A phenylalanine on one of the helices of the chemotaxis protein CheX from Nocardioides was the landmark of this binding site, which also took in acidic helical residues and a hydrophobic strand. The binder was an 81-residue minibinder. All structures and binding outcomes described here came from computation, not from experiment.

Target sequence: MHPTTHPAIHVAPGAGDVMAMVNEVWSTFVDAAPLFPTSPIEADRSRSAQVRVTGAWSGMVTLEVSEVAARAVTRHMLAMSEITPEDVTDAIGELVNMIGGNVKSLMPEPSILSLPMVAAGHIAVPSEATEVTRLDLLWHDEPLILRIHSLENDTRSTP

Starting binder sequence: DDDDVEELKEKFEELAELVEELLDASPDSESDHLQQRYDDLKETYEKAGDDFESKEKIINELQRFAKFLTKLLKKKEKKDD

Co-folded model of the target and the binder:
């Protein structure tokens, strides 16, 4: 028995659709100007936020930003000049939740959106996860990276 | 027993009512995204079934979401001061 097509459809969200959703969330909550694609960058990953989708399609959505960008995003979202680390965690977490919810809506139902994780530095992904989307984006000259990984939903017995 | 399960249900209902009021007050441009976020939380809560600990975590997240919405609404008040 060779690796057949997995029984579940491994539909990755289209990069154009993801870009459009991210721009809409961004323009709604952060800044009226759209985000712009950029060449792949080795970005400062001092802040990451991740949410998981589990169900008929399983995967993760990760937003990676510099600490400078995370703080600036938070100030814009809340219209506050003085913010706490908790404010940053909450704002970045809600951004990834909204993007993740939109990704969930593009993928096969049913599925569940996890609670968000926000961390300093990098959030590891399982080795079996496959990066299916990567957007390298600029906002006020600050790089942001959005990644979507797909997880295998195959329930076939494996050792 | 007993009373802790009912207390959790009451807390969820109180927070849900608050969040719904905050969403009703939210600008139209934001409401679709915020409503979807809330709908996802409700779905996750309902699908937790009898998992008390999972429901407790979701209630805590709903409380965080309510605080976030309150801050979003206050940004308009601060601008107008």
């Amino acid at each position: 028995m060779h690796p057949t097509t997995h029984p579940a459809i491994h539909v990755a969200p289209g990069a154009g659709d993801v870009m459009a959703m991210v721009n809409e969330v961004w323009s709604t909550f952060v800044d009226a100007a759209p985000l712009f694609p950029t060449s792949p960058i080795e970005a400062d990953r001092s802040r990451s936020a991740q949410v998981r989708v589990t169900g008929a399609w399983s995967g993760m959505v990760t937003l990676e930003v510099s600490e400078v960008a995370a703080r600036a995003v938070t100030r814009h979202m809340l219209a506050m000049s003085e913010i706490t680390p908790e404010d940053v965690t909450d704002a970045i977490g809600e951004l990834v939740n909204m993007i993740g919810g939109n990704v969930k809506s593009l993928m096969p139902e049913p599925s569940i959106l996890s609670l968000p994780m926000v961390a300093a530095g990098h959030i590891a992904v399982p080795s079996e996860a496959t990066e299916v989307t990567r957007l390298d984006l600029l906002w006020h000259d600050e790089p942001l990276i959005l990644r979507i990984h797909s997880l295998e939903n195959d329930t076939r017995s494996t050792p | 027993d007993d009373d802790d399960v009912e207390e959790l249900k009451e807390k969820f209902e109180e927070l849900a009512e608050l969040v719904e009021e905050l969403l009703d007050a939210s600008p139209d441009s934001e409401s679709d995204h915020l409503q979807q976020r809330y709908d996802d939380l409700k779905e996750t809560y309902e699908k937790a079934g009898d998992d008390f600990e999972s429901k407790e975590k979701i209630i805590n997240e709903l409380q965080r979401f309510a605080k976030f919405l309150t801050k979003l609404l206050k940004k308009k008040e601060k601008k107008d001061d």

The binder met the target through its second and third helices. Each candidate carried one mutation and was compared with the incumbent, the best design up to that point.

H33F, in binder helix 2, was predicted to be neutral. The histidine lay against target E24, V25, T28 and F29, and phenylalanine kept these neighbors while also reaching target N102. The extra contact brought no evident benefit, and the histidine stayed.

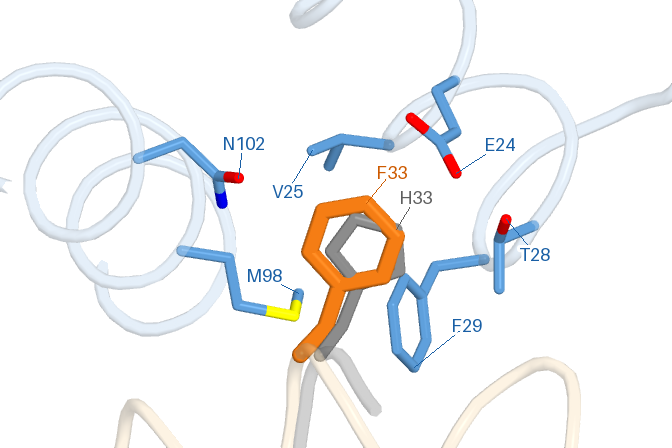
H33F near target E24, V25, T28, F29 and N102, with the old side chain gray, the new one orange and target residues blue. Here and below, any dashes link polar atoms that lie close in one sampled model; the discussion ignores those that don't recur across predictions.

With R37Y, also in helix 2, computed binding went down. Tyrosine hydrogen-bonded to target N97 but gave up the arginine's salt bridge to target E94, and the bridge from binder E43 to target K104 disappeared too. A neutral hydrogen bond was probably a poor exchange for charge pairing.

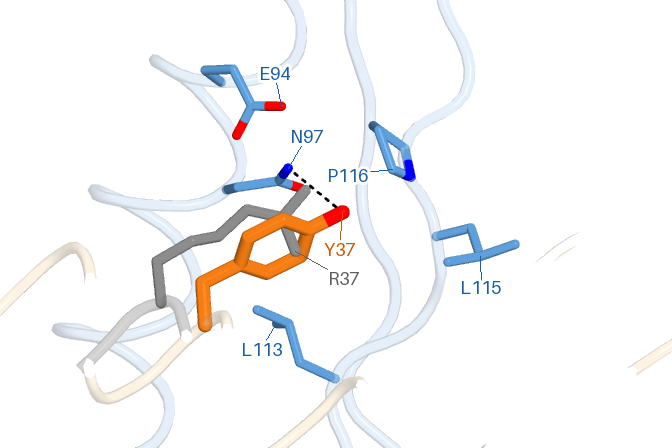
R37Y beside target E94 and N97.

The calculation disfavored S29W. This helix 2 serine only grazed target T28, whereas tryptophan rested against it, and binder K75 gained a hydrogen bond to the backbone of target H76. These added contacts did not explain the decline.

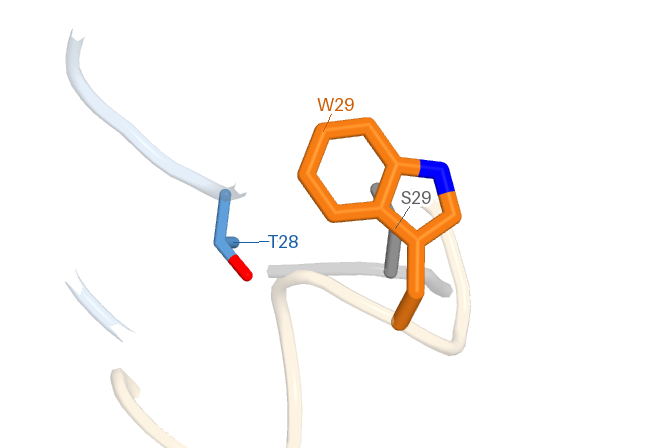
S29W next to target T28.

E61Q, in helix 3, left computed binding about level. Glutamine kept the contacts with target loop residues L115 and P116 and removed a negative charge close to target E94. That repulsion had apparently cost little, and the glutamate was retained.

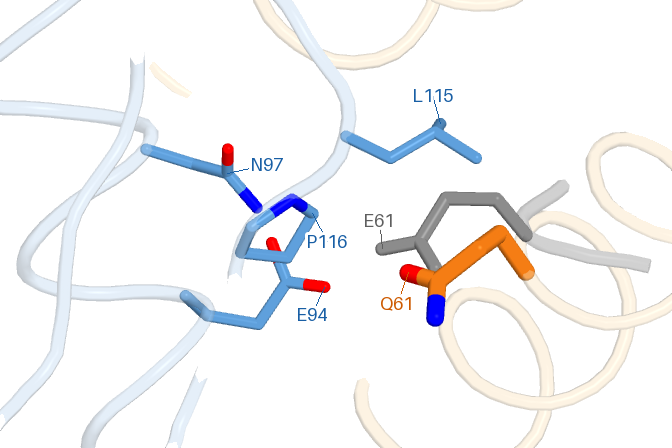
E61Q with target E94, L115 and P116.

T44A made no clear difference to predicted binding. The helix 2 threonine leaned on target I112 and hydrogen-bonded to the backbone of target L113, while alanine hardly reached either. Binder K67 gained a salt bridge to target D90, so the threonine's contacts may have been either dispensable or offset.

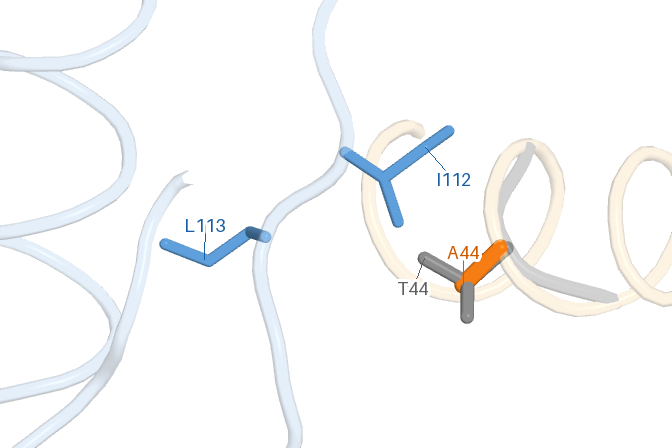
T44A facing target I112 and L113.

L73I was neutral in the calculation. Neither side chain at this helix 3 position made lasting contact with the target, consistent with a conservative swap outside the interface. The starting design remained the incumbent.

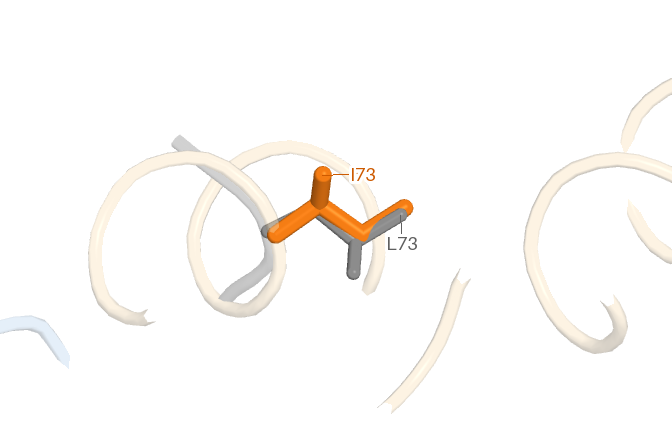
L73I, with no target residue close enough to be drawn.

K47E, in helix 2, gave a predicted gain and was carried forward. Lysine and glutamate both lay against target I112, so the local contacts did not explain the improvement. Binder K67 formed a salt bridge with target D90, but that had also appeared with T44A, to no net benefit. The charge reversal may have suited the broader electrostatic surroundings.

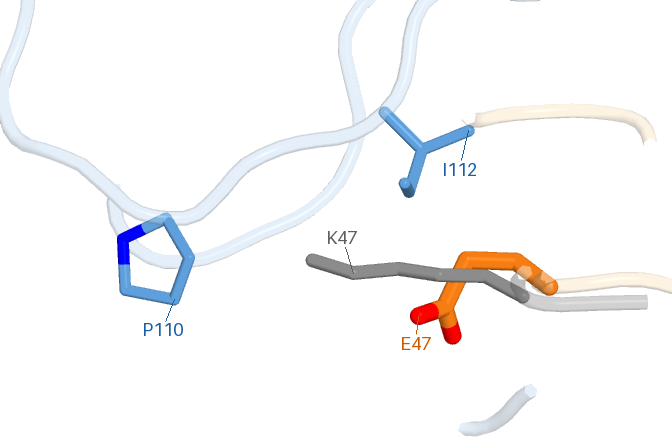
K47E near target P110 and I112.

Computed binding fell sharply with R64M in helix 3. The arginine had formed a salt bridge with target D90 in the starting design, though it only brushed that residue in the incumbent. Methionine pressed against D90, and binder K75 lost contact with target M77. Placing a nonpolar group where a positive charge had faced a carboxylate was a plausible cause, although the contact changes were small for so large an effect.

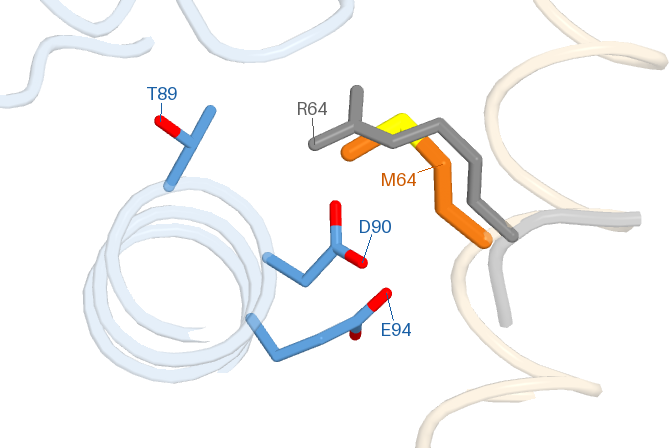
R64M beside target T89, D90 and E94.

F68Y was predicted to be strongly deleterious. The helix 3 phenylalanine sat against target M77, L78 and E94, but with tyrosine the complex could not be modelled reliably. The added hydroxyl may have lacked room or a polar partner in this partly hydrophobic patch.

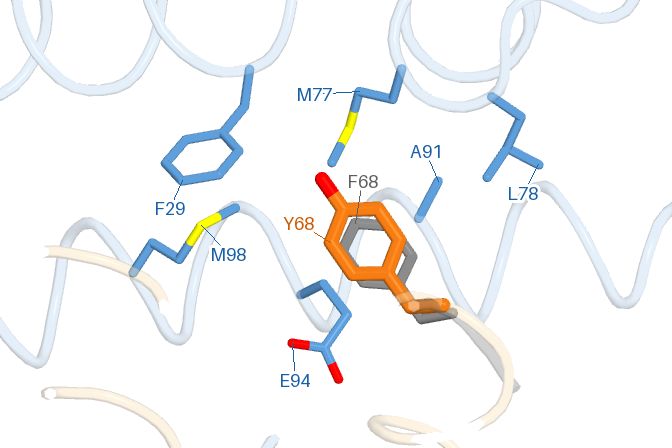
F68Y among target F29, M77, L78, A91, E94 and M98.

F68L produced a predicted loss. Leucine still touched target E94 but no longer reached target M77 or L78, and closer contact between binder R37 and that glutamate did not compensate. Together, the two substitutions suggested that the position needed the reach of a ring without a polar tip.

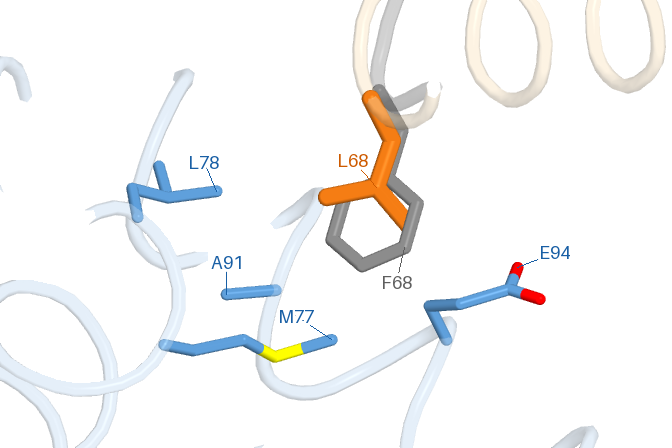
F68L with target M77, L78, A91 and E94.

E30S, in helix 2, was disfavored by the calculation. Glutamate lay along target T28 and F29, whereas serine touched only the phenylalanine. The length of the side chain probably mattered, since even a charged residue can cover a surface with its methylene groups.

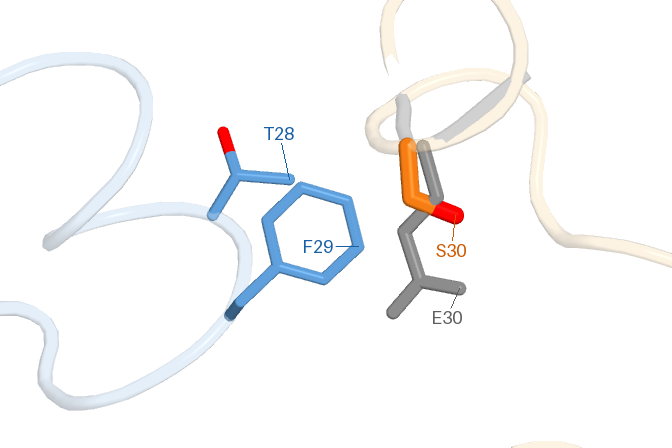
E30S next to target T28 and F29.

Computed binding went up with H33L, which joined K47E in the incumbent. The histidine by then touched only target E24 and F29, and leucine restored contact with target V25 and T28. Phenylalanine had covered these residues without benefit, so the advantage probably lay in how a compact, branched, nonpolar side chain fitted the helix surface.

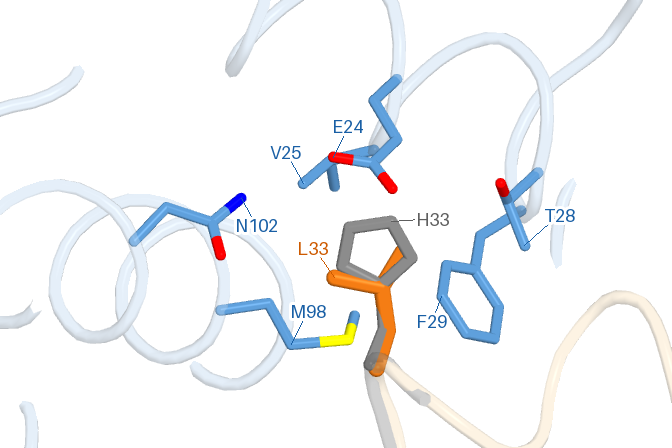
H33L against target E24, V25, T28 and F29.

L34F, at the neighboring position, brought a large predicted loss. The ring kept leucine's contact with target F29 and added target M98. However, binder L33 came away from target E24 and V25, and binder D40 from target L113. The extra bulk seemed to disturb the seating of helix 2.

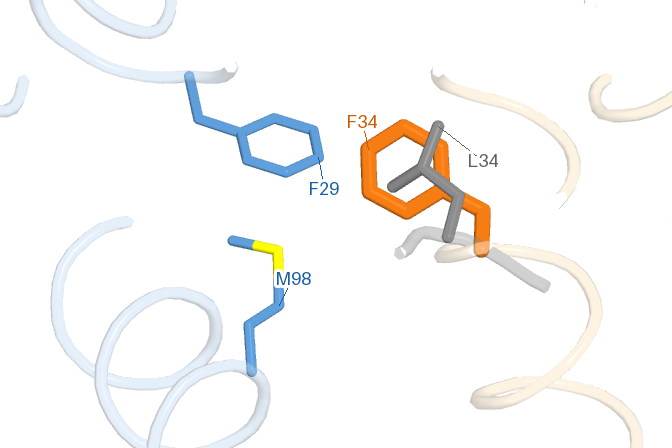
L34F beside target F29 and M98.

The calculation strongly disfavored L33Y. Tyrosine hydrogen-bonded to target E24 and still touched target V25 and F29, but it lost leucine's contact with target T28. A long ring with a polar end appeared to fit this surface much less well.

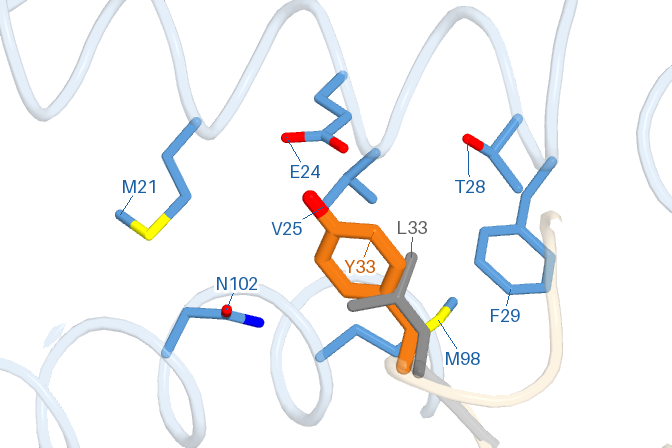
L33Y with target E24, V25, T28 and F29.

E30K was predicted to be beneficial and was added to the incumbent. Lysine preserved the contacts with target T28 and F29 and donated a hydrogen bond to the backbone of T28, which a glutamate carboxylate could not do. Length combined with a donor would account for both this result and that of serine. The gain came even though binder K75 lost its contacts with target M77, L78 and A79.

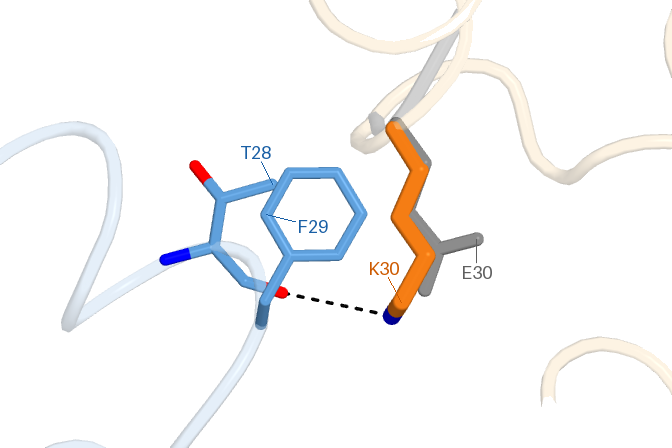
E30K next to target T28 and F29.

L33Y, repeated with binder K30 in place, again sent computed binding far down. Tyrosine now hydrogen-bonded to target E24 and N102 and reached target M98, but it still missed target T28. Binder E43 also lost its salt bridge to target K104. The new polar contacts evidently could not replace the fit of leucine.

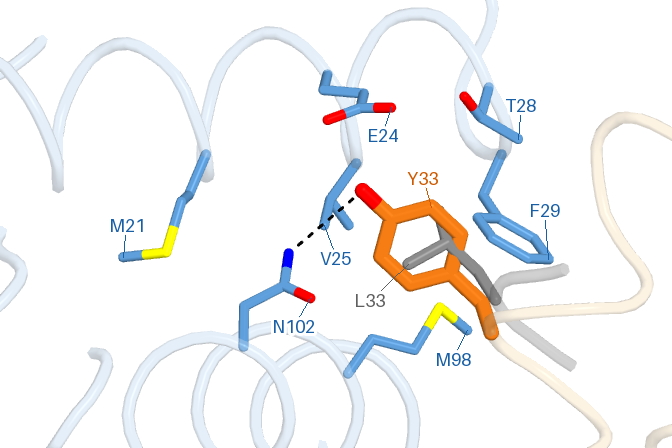
L33Y among target E24, V25, T28, F29, M98 and N102.

R37Q caused a steep predicted loss. Glutamine stayed against target N97, but a hydrogen bond replaced the salt bridge to target E94. As with tyrosine, the likely problem was the missing positive charge opposite that carboxylate.

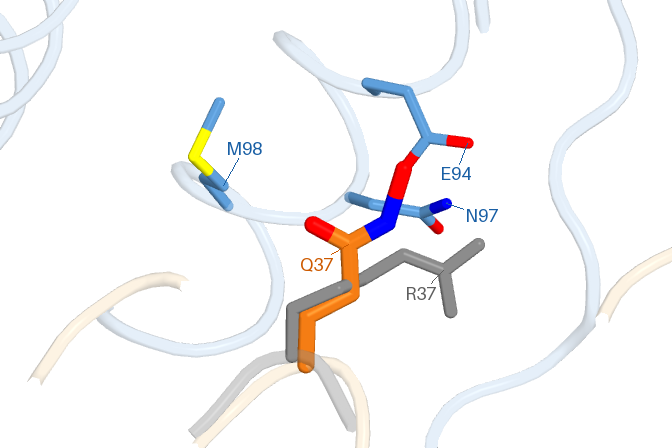
R37Q facing target E94, N97 and M98.

The best design overall combined E30K, H33L and K47E, all in helix 2. Its predicted binding was far better than that of the starting design, and its interface was modelled with confidence.

Final binder sequence: DDDDVEELKEKFEELAELVEELLDASPDSKSDLLQQRYDDLKETYEEAGDDFESKEKIINELQRFAKFLTKLLKKKEKKDD

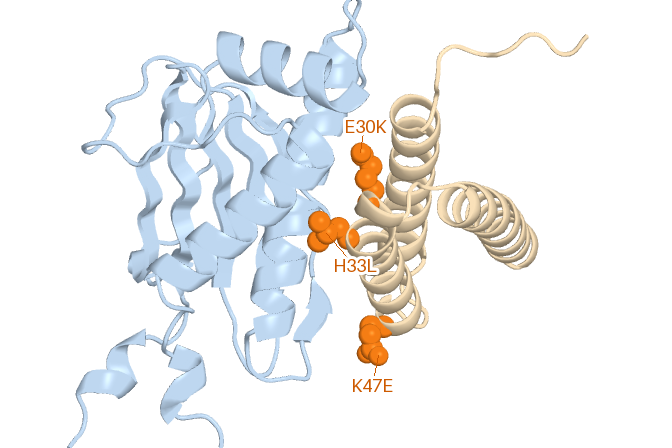
The final complex, with the target pale blue, the binder pale orange and the side chains that differ from the start as orange spheres.

The predictions favored a closely fitted nonpolar cover for target F29 and its helix, with leucines at binder positions 33 and 34 and a long hydrogen-bond donor, lysine, at 30. Binder F68 supplied the preferred ring against target M77 and L78. Opposite the acidic target residues E94 and D90, the calculation preferred arginine at binder positions 37 and 64, although R64 made no steady contact in the final model. At binder position 47, beside target I112, glutamate was preferred to lysine. Binder D40 and E43 paired with target K104 but were never varied, while positions 44, 61 and 73 each tolerated the substitution tried.

The changes to avoid, according to the predictions, were tyrosine at binder position 33 or 68, bulky rings at 29 or 34, smaller side chains at 30 or 68, and neutral replacements for either arginine. Extra contacts alone were a poor guide, as several disfavored candidates had gained them.